# Reading an antibody interface with a DUF3221 protein

The target is a DUF3221 domain-containing protein from Lysinibacillus, possibly a single domain of it. The site consists of strands and loops that mix hydrophobic side chains with charged ones, many of them acidic.

Target sequence: MKQYFILSFFITVILFAGCTDPNQRNITEPVLNWNGYNYIVTNEPITQDQIEEKIGEITKETTVLPTKHEEGYRLKTGVNIYIIKGEEISSDIDSIMAIEIEGEFKVVRRIVGIN

The binder is an antibody Fv, numbered sequentially along each chain.

Starting design: VH: EVQLVESGGGLVQPGGSLRLSCAASGFAFGLRDMNWVRQAPGKGLEWVGEIKKKGLSYTTHYAESVKGRFTISRDDSKNSLYLQMNSLKTEDTAVYYCARAVLNFVGTYPHLVGFDPWGQGTTVTVSS VL: DIVMTQTPLSLSVTPGQPASISCKSSQSLLNSYGKQLLNWVLQKPGQSPQRLIYEASRRHSGVPDRFSGSGSGTDFTLKISRVEAEDVGVYYCMQTLDLPTFGQGTKLEIK

Every structure and every effect on binding described here is computed by a predictive model, and none is measured. Each trial alters the best design so far, called the incumbent, and is ranked against it.

## Trial 1: light-chain Y54M

Q: Light-chain Tyr54, a framework residue, rests against target Ile93. If we introduce Y54M, should we expect the binder to improve?

A: No, expect a decline. Methionine still meets Ile93, so the contacts leave the loss unexplained, though a rigid ring may cover that side chain better. The starting design remains the incumbent.

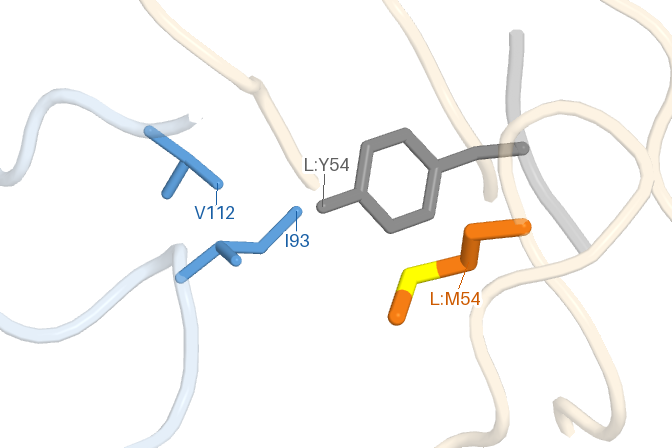
Light-chain Y54M is shown near target Ile93 and Val112, with the old side chain gray, the new one orange and target residues blue. The close-ups each come from a single predicted structure, whose polar contacts are dashed; the text goes by what most predictions agree on, which may be fewer bonds.

## Trial 2: heavy-chain F105M

Q: Heavy-chain Phe105, in CDR-H3, lies against target Arg109. Would F105M tighten or loosen the grip?

A: Tighten it, the model predicts, and F105M is carried forward. Methionine keeps the Arg109 contact and also reaches target Ile40. Its flexibility may suit these strands, though the added contact need not be the cause.

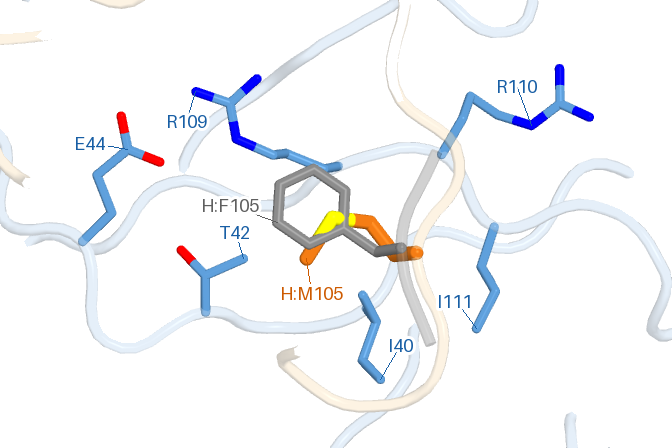
Heavy-chain F105M appears with target Ile40, Arg109 and their neighbours.

## Trial 3: heavy-chain V113L

Q: Heavy-chain Val113, in CDR-H3, only grazes target Ile93. Does predicted binding rise after V113L?

A: No, it falls. Leucine makes fuller contact with Ile93, but the binder shifts. Heavy-chain Met105 gains backbone hydrogen bonds with target Arg110 and Val112, while light-chain Arg51 loses its salt bridge to target Asp92. The rearrangement seems to cost more than it returns.

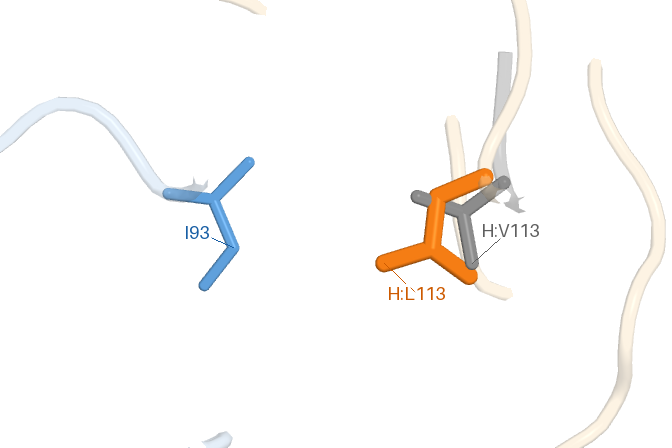
Heavy-chain V113L is drawn beside target Ile93.

## Trial 4: heavy-chain N104W

Q: Heavy-chain Asn104, in CDR-H3, touches target Ile93 and Val112 and hydrogen-bonds to the latter's backbone. Is N104W likely to make the binder stickier?

A: No, it is predicted to be less sticky. Tryptophan still touches Val112 but loses both Ile93 and the hydrogen bond. A compact amide probably fits this exposed backbone better than a bulky ring.

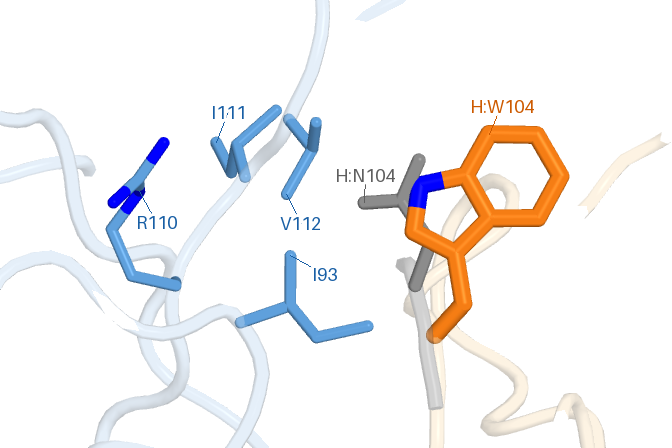
Heavy-chain N104W is shown with target Ile93, Arg110, Ile111 and Val112.

## Trial 5: heavy-chain F27I + T108D

Q: Heavy-chain Phe27, in CDR-H1, shares a backbone hydrogen bond with target Gly86, and heavy-chain Thr108, in CDR-H3, contacts target Glu29. Should we expect F27I + T108D to improve the binder?

A: No, expect a large decline. Isoleucine loses the bond and merely brushes target Gly86 and Glu87, while aspartate brings a negative charge near Glu29. The lost bond, charge repulsion or both could be responsible.

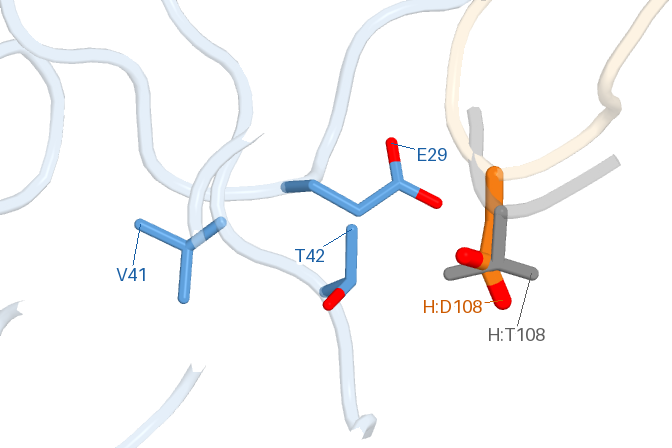
Heavy-chain T108D appears near target Glu29, Val41 and Thr42.

## Trial 6: heavy-chain M105Y

Q: Heavy-chain Met105 sits against target Ile40 and Arg109. Would M105Y tighten or loosen the grip?

A: Neither, by prediction, so the incumbent keeps methionine. Tyrosine gives up Ile40 but stays against Arg109 and hydrogen-bonds to it. A polar contact may be compensating for a hydrophobic one.

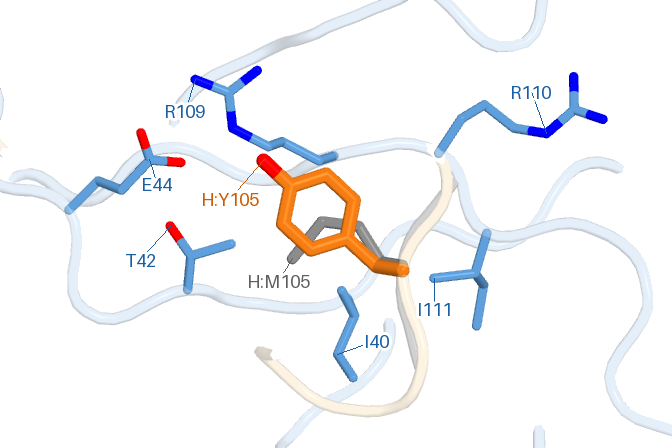
Heavy-chain M105Y is drawn among target residues including Ile40 and Arg109.

## Trial 7: heavy-chain R32L

Q: Heavy-chain Arg32, in CDR-H1, forms a salt bridge with target Glu87, hydrogen-bonds to the backbone of target Asp94 and touches target Ile96. It also lies near the target's positive Arg109. Does predicted binding rise after R32L?

A: No, it falls sharply. Leucine makes only glancing contact with Arg109. Removing the like-charge pairing apparently cannot repay the loss of every favorable interaction in this charged spot.

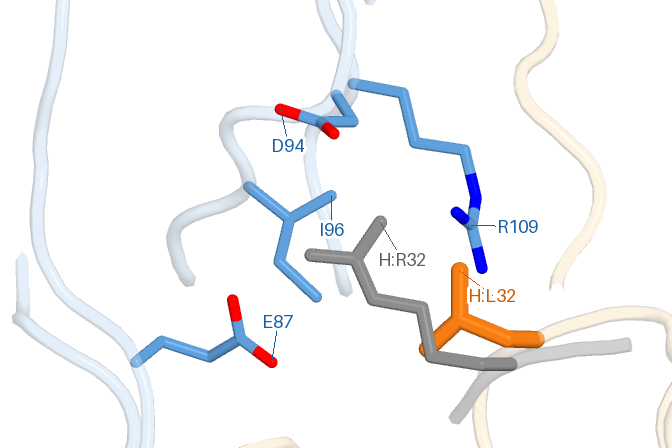
Heavy-chain R32L is shown with target Glu87, Asp94, Ile96 and Arg109.

## Trial 8: heavy-chain F27N

Q: Heavy-chain Phe27 meets target Gly86 backbone to backbone. Is F27N likely to make the binder stickier?

A: No, expect it to be less sticky. Asparagine lies against target Lys85 and Gly86 without that hydrogen bond. Heavy-chain Ala28 also loses its bond to target Glu87, heavy-chain Leu31 its contact with target Ile84, and heavy-chain Lys53 its salt bridge to target Glu44. Such scattered losses suggest that phenylalanine helps shape the loop.

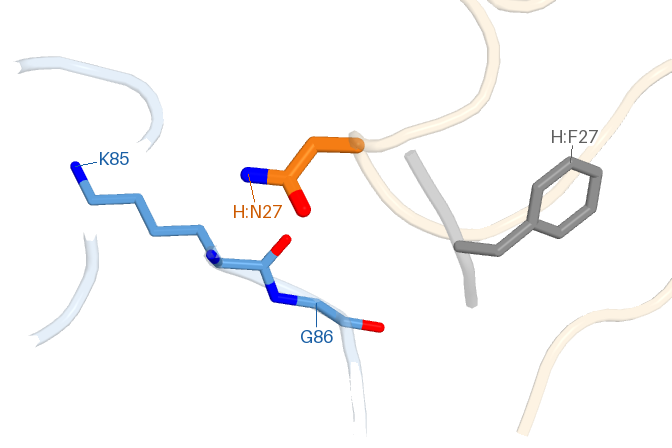
Heavy-chain F27N appears near target Lys85 and Gly86, with the old binder laid onto the new pose.

## Trial 9: light-chain Y54M

Q: Light-chain Tyr54 still contacts target Ile93, but the incumbent now carries heavy-chain Met105. If we introduce Y54M here, should we expect improvement?

A: No, expect a decline again. Methionine retains Ile93, and heavy-chain Asp116 no longer sits near the like-charged target Asp94. Neither explains the loss, but the repeat suggests a preference for tyrosine's shape.

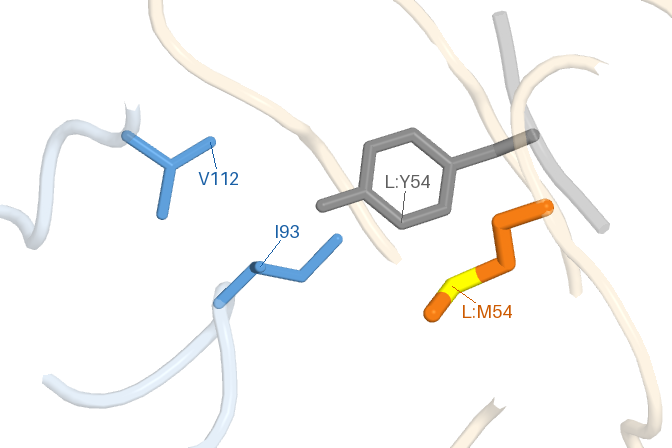
Light-chain Y54M is drawn beside target Ile93 and Val112.

## Trial 10: heavy-chain L31W

Q: Heavy-chain Leu31, in CDR-H1, nestles among target Ile84, Ile96 and Val107, and its backbone hydrogen-bonds to target Arg109. Would L31W tighten or loosen the grip?

A: Loosen it greatly, the model predicts. Tryptophan keeps the other contacts but trades Ile84 for target Pro45 and Ile46. It is probably too large to sit in this hydrophobic patch as leucine does.

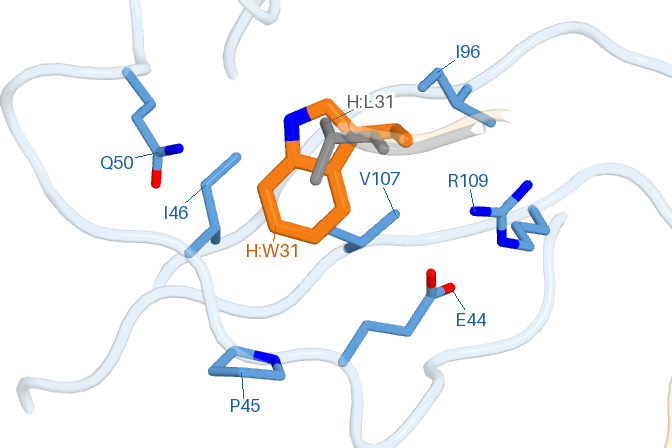
Heavy-chain L31W is shown among target residues including Pro45, Ile46, Ile96 and Val107.

## Trial 11: heavy-chain F27S

Q: Heavy-chain Phe27 has its backbone hydrogen bond with target Gly86. Does predicted binding rise after F27S?

A: No, it falls. Serine instead touches target Lys85 and hydrogen-bonds to its backbone. Isoleucine, asparagine and serine all lose the Gly86 bond, which fits the idea that the aromatic side chain positions the main chain.

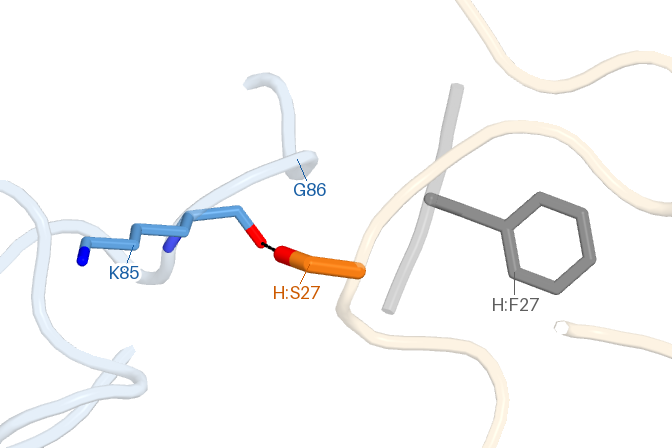
Heavy-chain F27S appears beside target Lys85 and Gly86, with the old binder superimposed on the new pose.

## Trial 12: heavy-chain R32I

Q: Heavy-chain Arg32 engages target Glu87, Asp94 and Ile96. Is R32I likely to make the binder stickier?

A: No, it is predicted to be far less sticky. Isoleucine finds no lasting contact with the target. Like leucine, it offers the surrounding charges no partner, which probably explains both results.

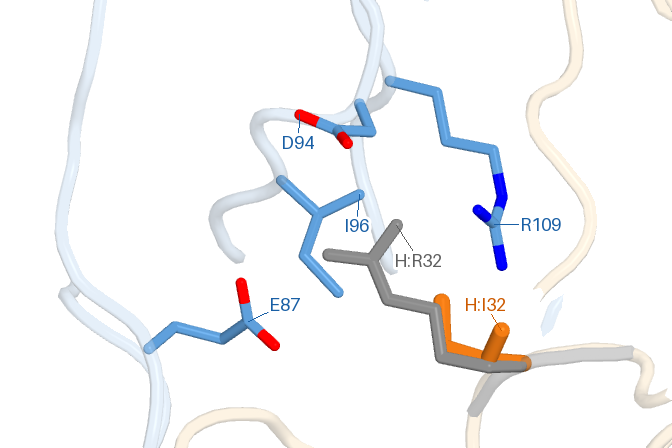
Heavy-chain R32I is drawn with target Glu87, Asp94, Ile96 and Arg109.

## Trial 13: heavy-chain G55F

Q: Heavy-chain Gly55, in CDR-H2, makes no consistent contact with the target. If we introduce G55F, should we expect the binder to improve?

A: Yes, improvement is expected, and G55F joins F105M in the incumbent. Phenylalanine lies across target Asn43, Glu44 and Pro45. The ring likely helps by covering loop surface that glycine cannot reach.

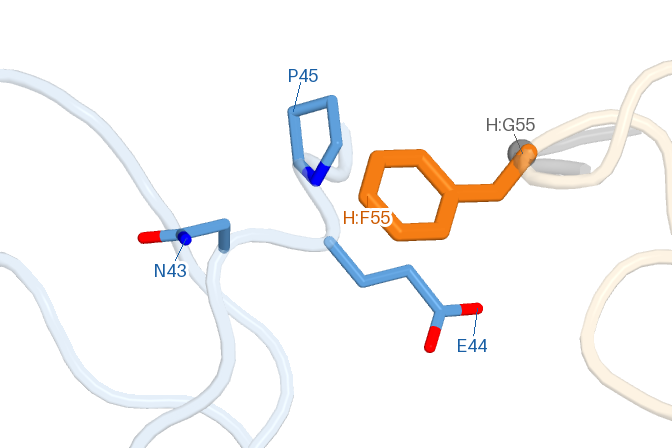
Heavy-chain G55F is shown with target Asn43, Glu44 and Pro45.

## Trial 14: heavy-chain R32E

Q: Heavy-chain Arg32 pairs with target Glu87 and contacts target Asp94 and Ile96, with target Arg109 nearby. Would R32E tighten or loosen the grip?

A: Neither, the model suggests, and arginine stays. Glutamate faces a like charge at Glu87 but forms a salt bridge with Arg109. Elsewhere, heavy-chain Met105 trades target Ile111 for contact and a backbone bond with target Arg110, and light-chain Lys35 bonds to the backbone of target Val112. Either charge can apparently find a partner here, though those other adjustments may contribute.

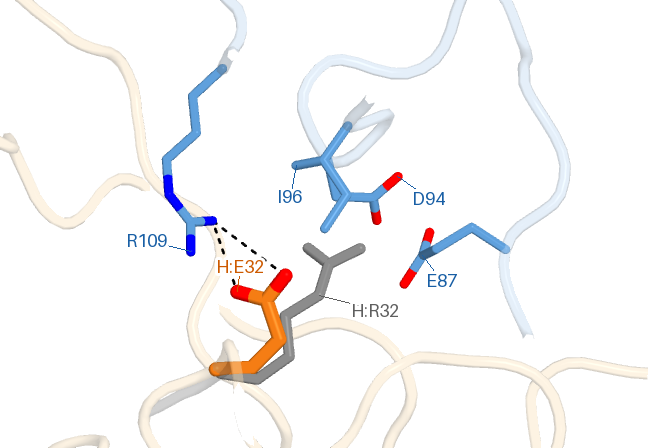
Heavy-chain R32E appears with target Glu87, Asp94, Ile96 and Arg109.

## Trial 15: heavy-chain L31R

Q: Heavy-chain Leu31 occupies the patch formed by target Ile84, Ile96 and Val107. Does predicted binding rise after L31R?

A: No, it falls steeply. Arginine forms a salt bridge with target Glu44, hydrogen-bonds to target Gln50 and the Pro45 backbone, and touches target Ile46 and Ile96, but leaves Ile84 and Val107. The new polar bonds probably cannot offset placing a long, charged side chain in a hydrophobic patch.

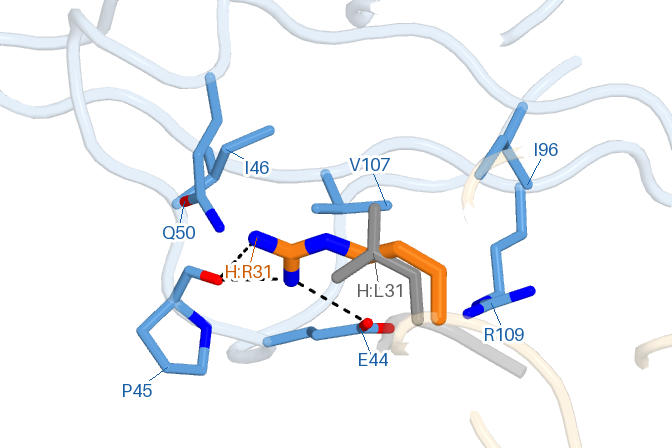
Heavy-chain L31R is drawn among target residues including Glu44, Pro45, Ile46, Gln50 and Ile96.

## Trial 16: heavy-chain K53R + M105F

Q: Heavy-chain Lys53, in CDR-H2, forms a salt bridge with target Glu44 near target Arg109. Heavy-chain Met105 touches target Ile40, Arg109 and Ile111. Is K53R + M105F likely to make the binder stickier?

A: Yes, it is predicted to be stickier, and both changes are kept. Arginine preserves lysine's contacts. Phenylalanine rests on target Ile40, Thr42 and Arg109 and shares a backbone hydrogen bond with target Arg110, while heavy-chain Thr108 leaves target Glu29. Neither change can be credited alone, but the return of phenylalanine suggests that its value depends on its surroundings.

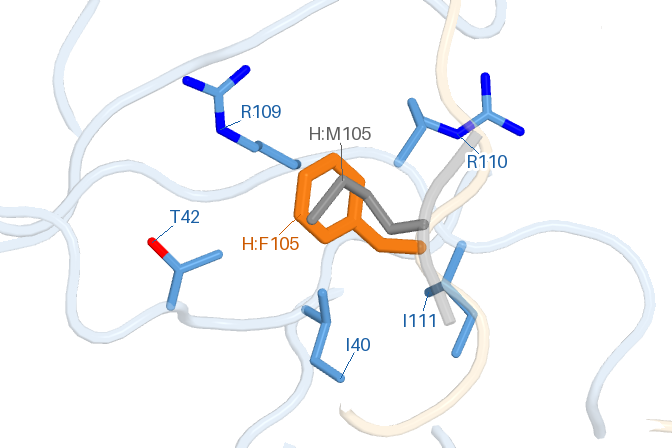
Heavy-chain M105F is shown with target Ile40, Thr42, Arg109, Arg110 and Ile111.

## What this target wants from a binder

The best design overall comes from trial 16 and is predicted to bind far better than the start. It differs by heavy-chain K53R + G55F, since position 105 is phenylalanine again.

Final design: VH: EVQLVESGGGLVQPGGSLRLSCAASGFAFGLRDMNWVRQAPGKGLEWVGEIKRKFLSYTTHYAESVKGRFTISRDDSKNSLYLQMNSLKTEDTAVYYCARAVLNFVGTYPHLVGFDPWGQGTTVTVSS VL: DIVMTQTPLSLSVTPGQPASISCKSSQSLLNSYGKQLLNWVLQKPGQSPQRLIYEASRRHSGVPDRFSGSGSGTDFTLKISRVEAEDVGVYYCMQTLDLPTFGQGTKLEIK

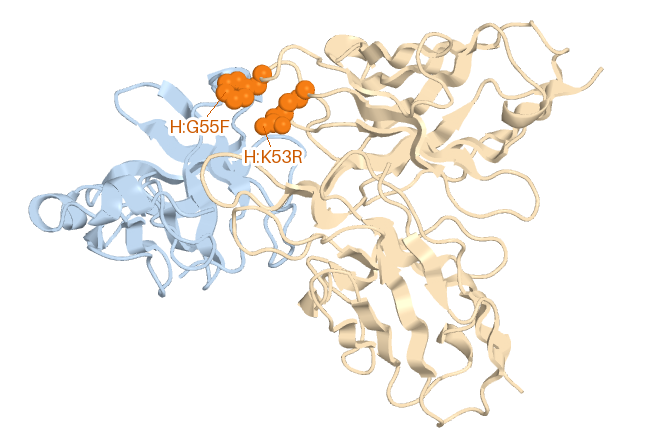
The final complex shows the target in pale blue and the binder in pale orange, with side chains that differ from the start as orange spheres.

In heavy-chain CDR-H1, the predictions favor leucine at 31 for the hydrophobic patch around target Ile84 and Ile96. Position 32 calls for a charge, either arginine for target Glu87 or, in the one background tested, glutamate for target Arg109. Phenylalanine is preferred at 27, perhaps for loop shape, since its bond to target Gly86 is not among the final contacts.

Elsewhere on the heavy chain, they favor phenylalanine at 55 over the target's Asn43 to Pro45 loop, and asparagine at 104 for the backbone of target Val112. Position 105 accepts methionine or an aromatic ring against target Arg109, depending on context, and 53 stays positive opposite target Glu44. On the light chain, Tyr54 is preferred against target Ile93. Heavy-chain Arg100 and light-chain Arg51 form salt bridges with target Asp94, though no trial tests them.

The predictions argue against bulky or positive residues at heavy-chain 31, aliphatic ones at 32, and extra size at 104 or 113. An acid at heavy-chain 108 is suspect but never tested alone. New contacts are favored when they cover unused surface, and often count for little when they displace an existing fit.